The target is a PIN domain-containing protein.

Target sequence: MNYLLDTHTFLWFLEGNENLSDDARFAIENPNNISFISIASIWEIAIKLNLGKLRLDIKLEELKSEILKNGFEILPLDFEHVIGLSNLEAIHKDPFDRIIISQAICEKCIIISRDSNFNLYKNVNLLW

Starting nanobody, numbered sequentially along its chain: QVQLQESGGGLVQAGGSLRLTCALSERPLSFNAIGWFRQPPGKEREFVASLGSITGGPHYTDSVKGRFTISRDNAENTLYLQMNSLKTEDTAVYYCAASSSAWARTASEYQYWGQGTQVTVSS

All structures and outcomes below are model predictions, and none has been measured in an experiment.

## Mutant 1: position 102

Problem: Suppose the binder's Ala102, in CDR3, becomes Pro. What happens to binding?

Solution: It probably weakens. Ala102 only grazes the target's Phe13 through Gly16, and with Pro the model cannot settle on a binding pose. Proline restricts the backbone, which may distort the loop. The starting design remains the baseline.

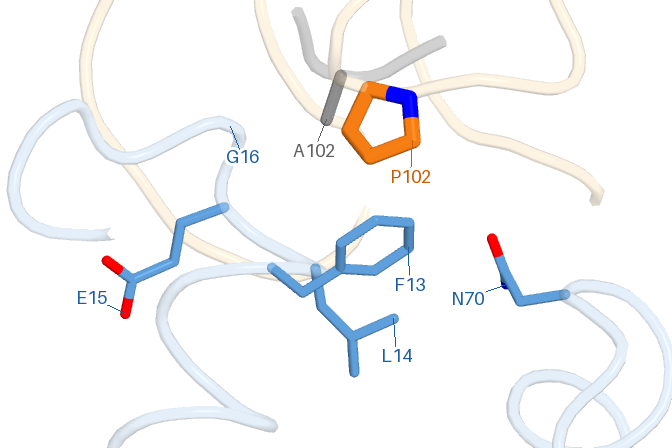
Ala102 to Pro near the target's Phe13 through Gly16, with the old side chain gray, the new one orange and target residues blue. Only one of the repeated predictions is pictured each time, with dashes for its possible hydrogen bonds; the discussion ignores those that don't recur across predictions.

## Mutant 2: positions 103 and 108

Problem: With Trp103 to Phe and Ser108 to Glu, both in CDR3, is binding stronger or weaker?

Solution: Much weaker, the model predicts. Trp103 hydrogen-bonds to the backbone of the target's Phe13 and rests against Gly16, Asn17, Leu20 and Arg25. The binder's Ser108 has no lasting contact. The mutant has no reliable pose, and neither edit can be singled out.

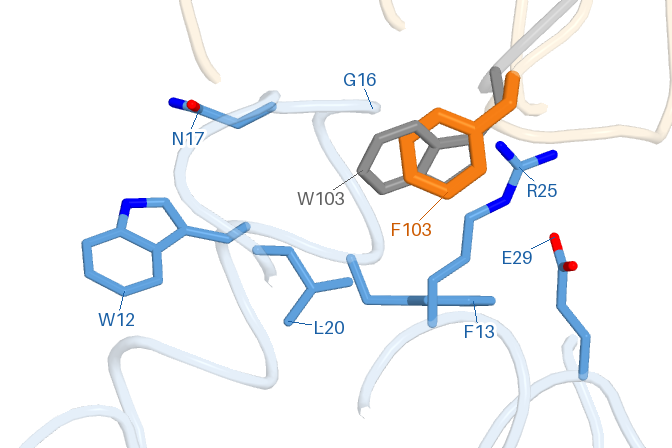
Trp103 to Phe, overlaid on the baseline pose near the target's Phe13, Leu20 and Arg25.

## Mutant 3: position 52

Problem: What does Gly52 to Leu, in CDR2, do to binding?

Solution: It sharply weakens predicted binding. Gly52 just brushes the target's Asp57, and the Leu mutant cannot be placed with confidence. A large, branched side chain may not fit here.

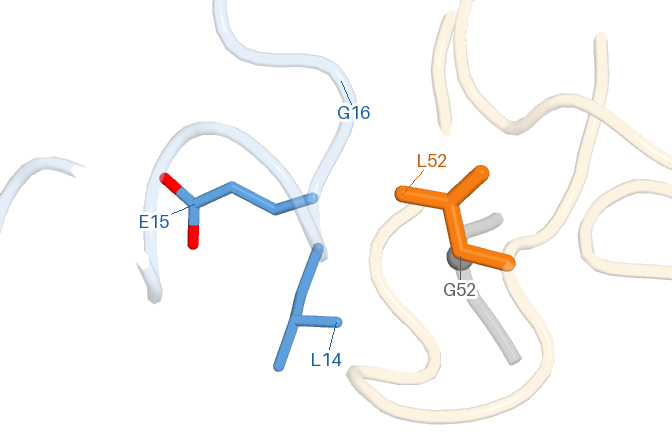
Gly52 to Leu beside the target's Leu14, Glu15 and Gly16.

## Mutant 4: positions 102 and 103

Problem: Could Ala102 to Thr with Trp103 to Glu give the binder a tighter hold?

Solution: No, the predicted hold is far looser, with no dependable pose. Glu puts a charge where a ring lay against the target's Gly16 and Leu20, while Thr adds bulk near Phe13. Either could be responsible.

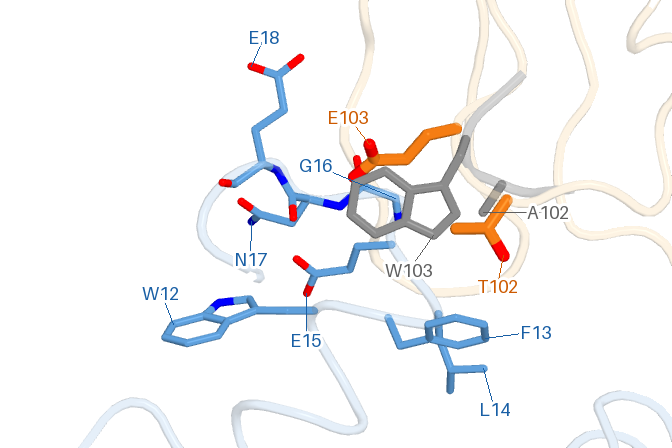
Trp103 to Glu and Ala102 to Thr, overlaid on the baseline pose near the target's Trp12 through Glu18.

## Mutant 5: position 54

Problem: Suppose Ile54, in CDR2, becomes Arg. What happens to binding?

Solution: It likely weakens a great deal. Ile54 nestles against the target's Leu14, Ile58 and Glu66, and forms a backbone-to-backbone hydrogen bond with Asp57. Arg leaves the pose uncertain, perhaps because a long, charged side chain suits this largely greasy patch poorly.

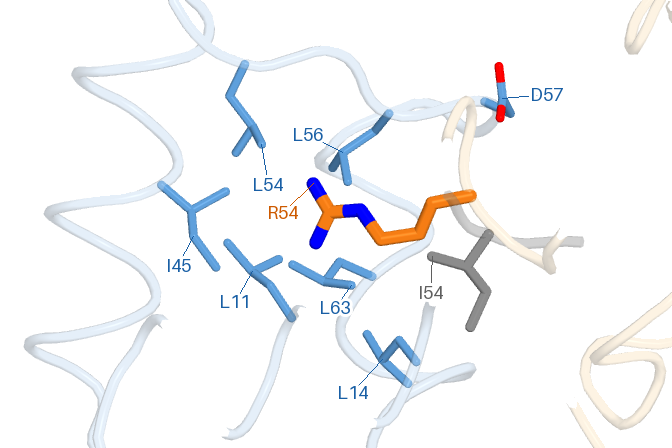
Ile54 to Arg, overlaid on the baseline pose among the target's Leu11, Leu14, Leu56 and Asp57.

## Mutant 6: position 103

Problem: Is the Trp103 to Asp mutant's binding stronger or weaker?

Solution: Far weaker, by prediction, and no convincing pose emerges. Short, charged Asp probably cannot cover the target surface from Phe13 to Leu20 and Arg25 as a ring does.

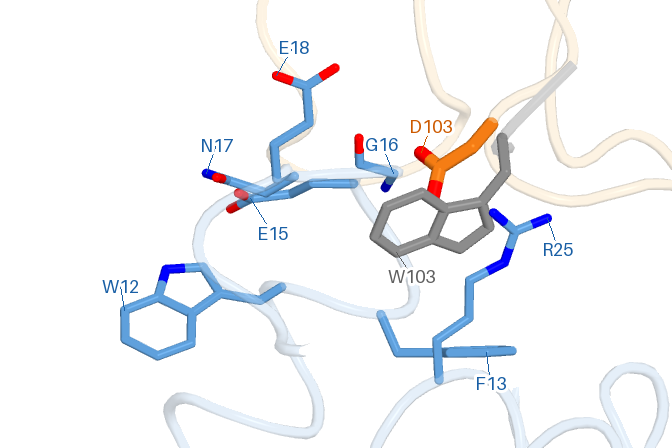
Trp103 to Asp, overlaid on the baseline pose near the target's Phe13, Gly16 and Arg25.

## Mutant 7: position 105

Problem: What does Arg105 to Leu, in CDR3, do to binding?

Solution: It greatly weakens modelled binding. Arg105 donates a hydrogen bond to the backbone of the target's Gly16. Leu's side chain has no donor, which may be why the mutant finds no settled position.

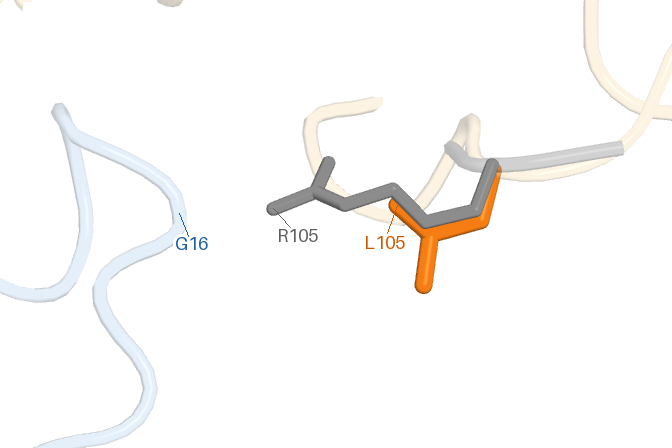
Arg105 to Leu, overlaid on the baseline pose beside the target's Gly16.

## Mutant 8: positions 28 and 55

Problem: Could Pro28 to Arg in CDR1, with Thr55 to Asn in CDR2, tighten the hold?

Solution: No, a much looser hold is expected. The binder's Pro28 makes no consistent contact, while its Thr55 touches the target's Leu56 and hydrogen-bonds to the backbone of the target's Arg55. The mutant's pose is unresolved, and either edit could be the cause.

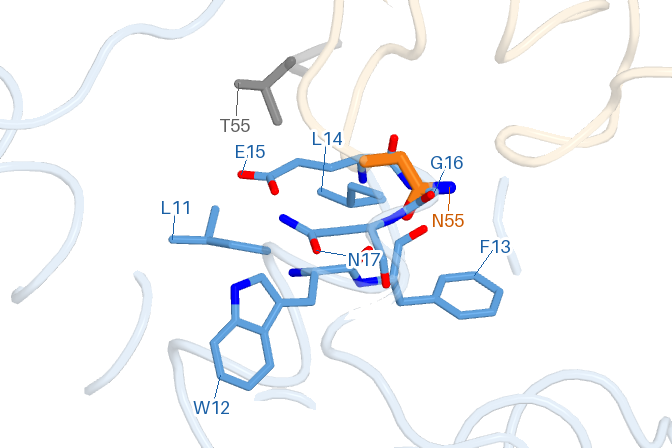
Thr55 to Asn, overlaid on the baseline pose near the target's Leu11 through Asn17.

## Mutant 9: position 105

Problem: Suppose Arg105 becomes Ser. What happens to binding?

Solution: It probably drops steeply, again without a trustworthy pose. Ser can donate a hydrogen bond but is likely too short to reach the target's Gly16. Taken with Leu, this suggests the position needs both length and polarity.

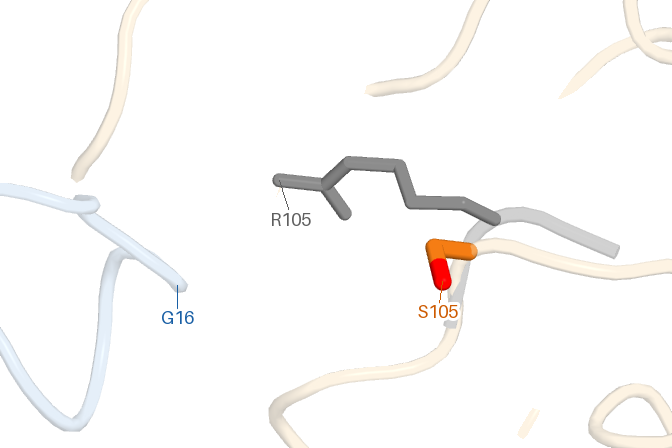
Arg105 to Ser, overlaid on the baseline pose beside the target's Gly16.

## Mutant 10: position 53

Problem: With Ser53 to Thr, in CDR2, is binding stronger or weaker?

Solution: Stronger, the model predicts. Both residues only skim the target's Asp57 and Ile58, so direct contacts don't explain the gain. Nearby, the binder's Thr55 gives up its hydrogen bond to the target's Arg55 and settles against Leu14, hinting that the added methyl shifts the loop. This mutant becomes the baseline.

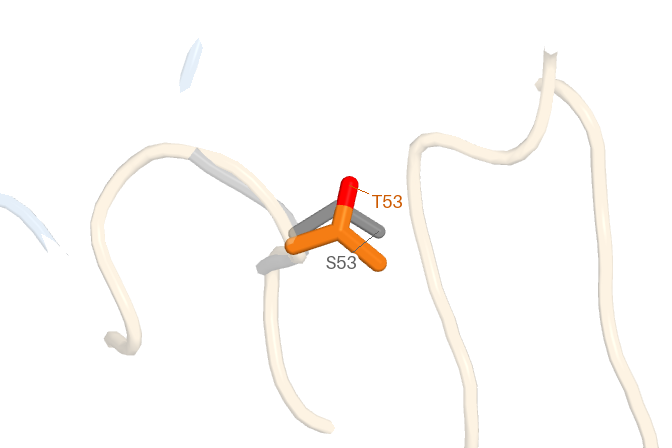
Ser53 to Thr, with no target residue close enough to be drawn.

## Mutant 11: position 55

Problem: What does Thr55 to Ser do to binding?

Solution: It weakens predicted binding. Thr55 now leans on the target's Leu14 and Glu15, whereas Ser makes only glancing contact. The binder's framework Arg72 also loses its salt bridge to the target's Asp57. Threonine's methyl seems to help seat the loop, and Thr55 stays.

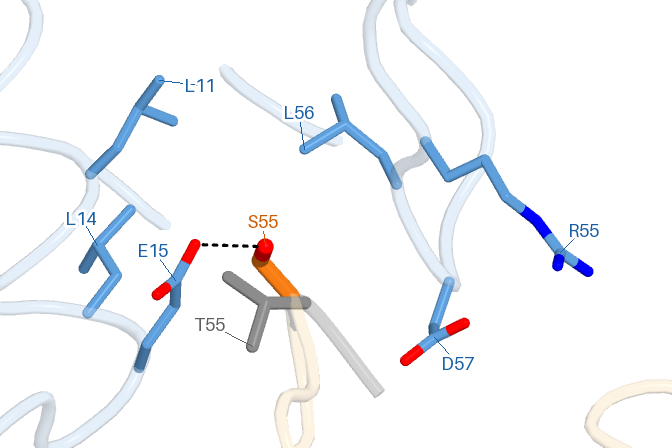
Thr55 to Ser near the target's Leu14, Glu15 and Asp57.

## Mutant 12: position 32

Problem: Could Asn32 to Tyr, in CDR1, give a tighter hold?

Solution: No, the computed hold is far looser. Asn32 hydrogen-bonds to Asn70 on a target helix. With Tyr the model finds no clear pose, possibly because the ring is too large to preserve that pairing.

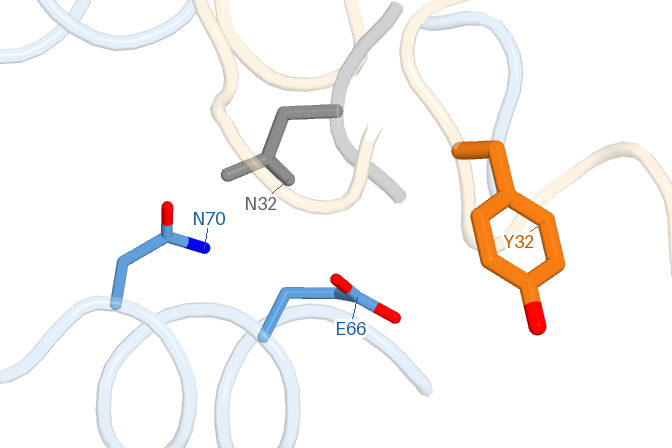
Asn32 to Tyr, overlaid on the baseline pose near the target's Glu66 and Asn70.

## Mutant 13: positions 27 and 103

Problem: Suppose Arg27, in CDR1, becomes Trp and Trp103 becomes Ile. What happens to binding?

Solution: It likely weakens severely, and the pose becomes unreliable. The binder's Arg27 has no regular target partner. Branched Ile may cover the target's Phe13 and Gly16 less well than a flat ring, though the paired edits leave that uncertain.

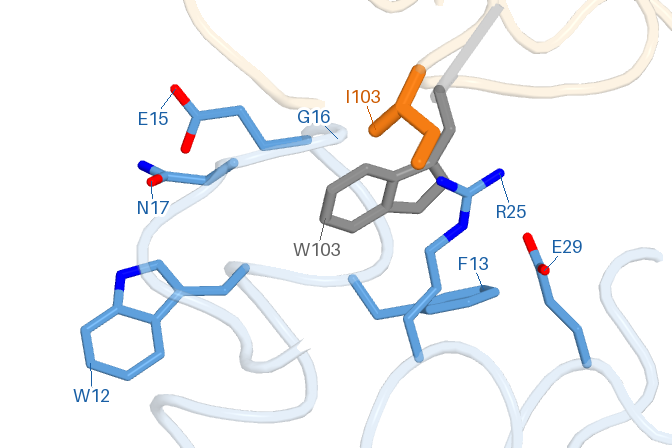
Trp103 to Ile, overlaid on the baseline pose near the target's Phe13, Gly16 and Arg25.

## Mutant 14: position 32

Problem: Is the Asn32 to Arg mutant's binding stronger or weaker?

Solution: Weaker, by prediction. Arg trades the hydrogen bond with the target's Asn70 for a salt bridge with Glu66, but also approaches the positively charged Lys69. The binder's Thr55 loses its contact with the target's Leu14 as well. Repulsion and lost contacts plausibly outweigh the new bridge.

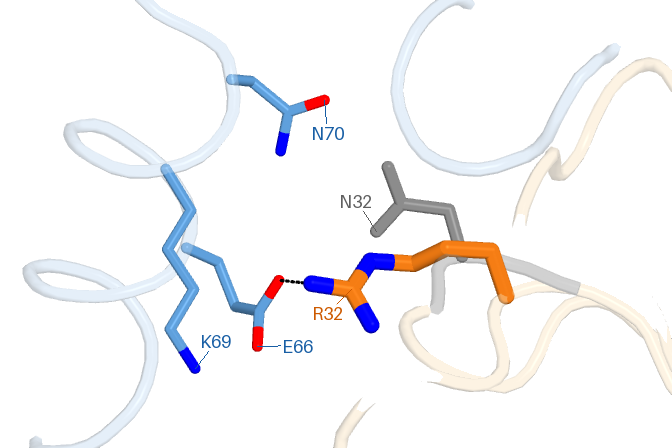
Asn32 to Arg beside the target's Glu66, Lys69 and Asn70.

## Mutant 15: positions 52 and 103

Problem: What do Gly52 to Ala and Trp103 to Phe together do to binding?

Solution: They greatly strengthen predicted binding. Where Gly had no stable contact, Ala52 rests against the target's Glu15, and the binder's Thr55 gains a hydrogen bond to that same residue. Phe103 gives up Trp's hydrogen bond and its contact with the target's Asn17, but still covers Phe13, Gly16, Leu20 and Arg25.

A methyl at 52 seems to fit where Leu did not. Phe103 also appeared in mutant 2, so its effect may depend on the accompanying edits, and neither edit here earns the credit alone. Both join Thr53 in the new baseline.

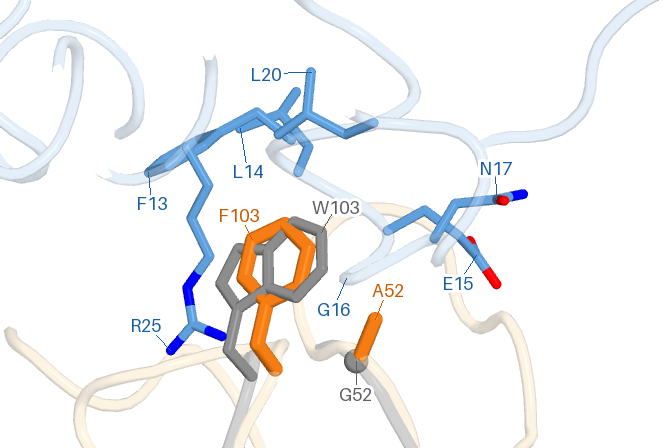
Trp103 to Phe and Gly52 to Ala, with the target's Phe13, Glu15, Gly16, Leu20 and Arg25.

## Mutant 16: positions 52 and 103

Problem: Could Ala52 to Pro with Phe103 to Leu tighten the hold?

Solution: No, the modelled hold is looser. Pro still meets the target's Glu15, and Leu keeps Phe's partners while adding a backbone hydrogen bond to Arg25.

Elsewhere, the binder's Thr55 leaves the target's Glu15 for Arg55 and Leu56, the binder's His59 bonds to the target's Gly16 backbone, and the binder's Arg72 loses its salt bridge. The new contacts apparently fail to repay the losses.

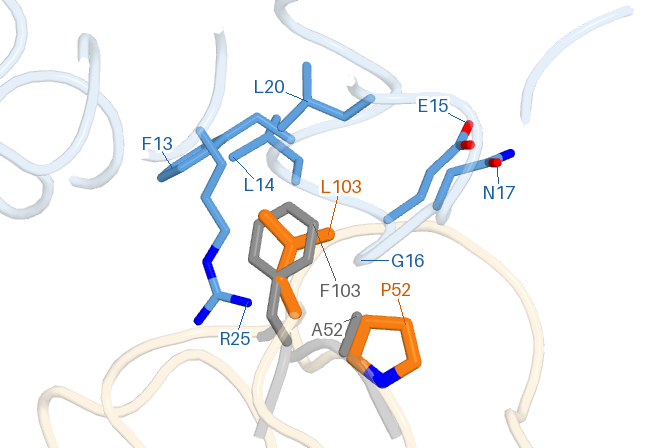
Phe103 to Leu and Ala52 to Pro, with the target's Phe13, Glu15, Leu20 and Arg25.

## Mutant 17: positions 29 and 54

Problem: Suppose Leu29, in CDR1, becomes Phe and Ile54 becomes Leu. What happens to binding?

Solution: It probably weakens. Leu29 only grazes the target's Lys69, while Phe reaches Ile58. Leu54 keeps the backbone bond to the target's Asp57 and contacts with Ile58 and Glu66, but loses Leu14. The binder's framework Asn74 also loses its hydrogen bond to the Asp57 backbone. These losses may explain the decline, though either edit could drive it.

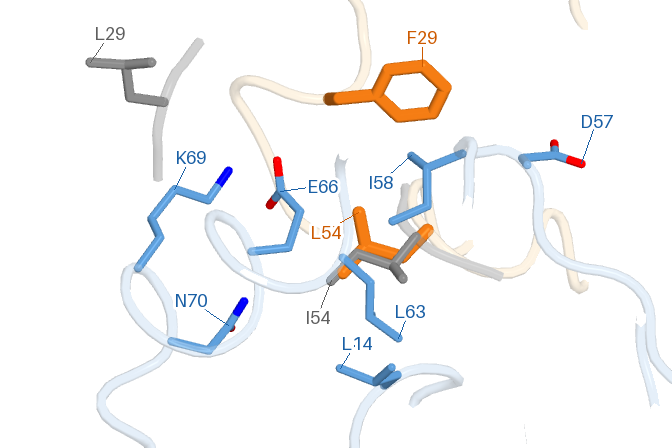
Ile54 to Leu and Leu29 to Phe near the target's Leu14, Ile58, Glu66 and Lys69.

## Mutant 18: position 56

Problem: With Gly56 to Gln, in CDR2, is binding stronger or weaker?

Solution: Much weaker, the model predicts, with no firm pose. Gly56 sits lightly against the target's Asp57. Gln may crowd that spot or disfavor a backbone turn that glycine allows.

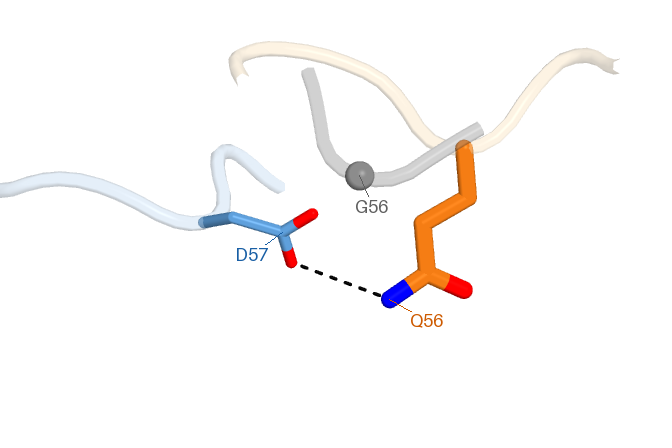
Gly56 to Gln beside the target's Asp57.

## The resulting design

Mutant 15 is the best overall, carrying Gly52 to Ala, Ser53 to Thr and Trp103 to Phe. It has a confidently modelled interface and is predicted to bind far better than the starting nanobody.

Final sequence: QVQLQESGGGLVQAGGSLRLTCALSERPLSFNAIGWFRQPPGKEREFVASLATITGGPHYTDSVKGRFTISRDNAENTLYLQMNSLKTEDTAVYYCAASSSAFARTASEYQYWGQGTQVTVSS

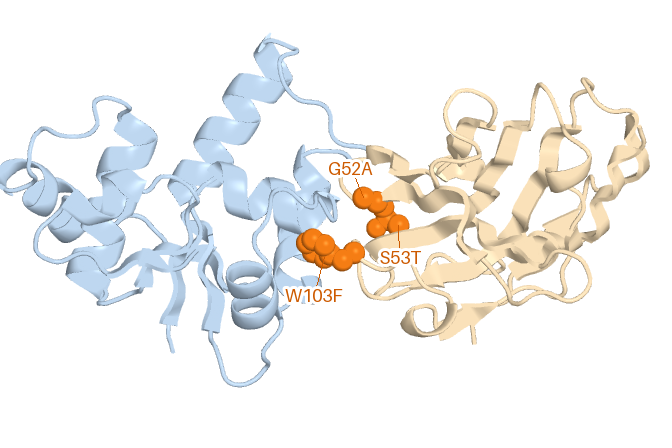
The final complex, with the target pale blue, the binder pale orange and the changed side chains as orange spheres.

## What this target wants

In CDR2, the predictions favor compact side chains: Ala52 against the target's Glu15, Thr at 53, and Thr55 against the target's Leu14 and Glu15. The binder's hydrophobic Ile54 meets the target's Leu14, Ile58 and Glu66, and position 56 does better as Gly than Gln.

In CDR3, they favor an aromatic ring at 103, Phe when paired with Ala52, over the target's Phe13, Gly16, Leu20 and Arg25. Position 105 suits a long, positive Arg, which in the final model reaches both the target's Gly16 backbone and Glu18.

Polar contacts complete the modelled interface. The binder's Asn32 pairs with the target's Asn70, and its His59 with the target's Glu15 backbone. Its framework Arg72 and Asn74 hold the target's Asp57.

The predictions argue against bulk at binder positions 32, 52 and 56, Arg at 54, Pro at 102, acids at 103, and short or greasy replacements for Arg105.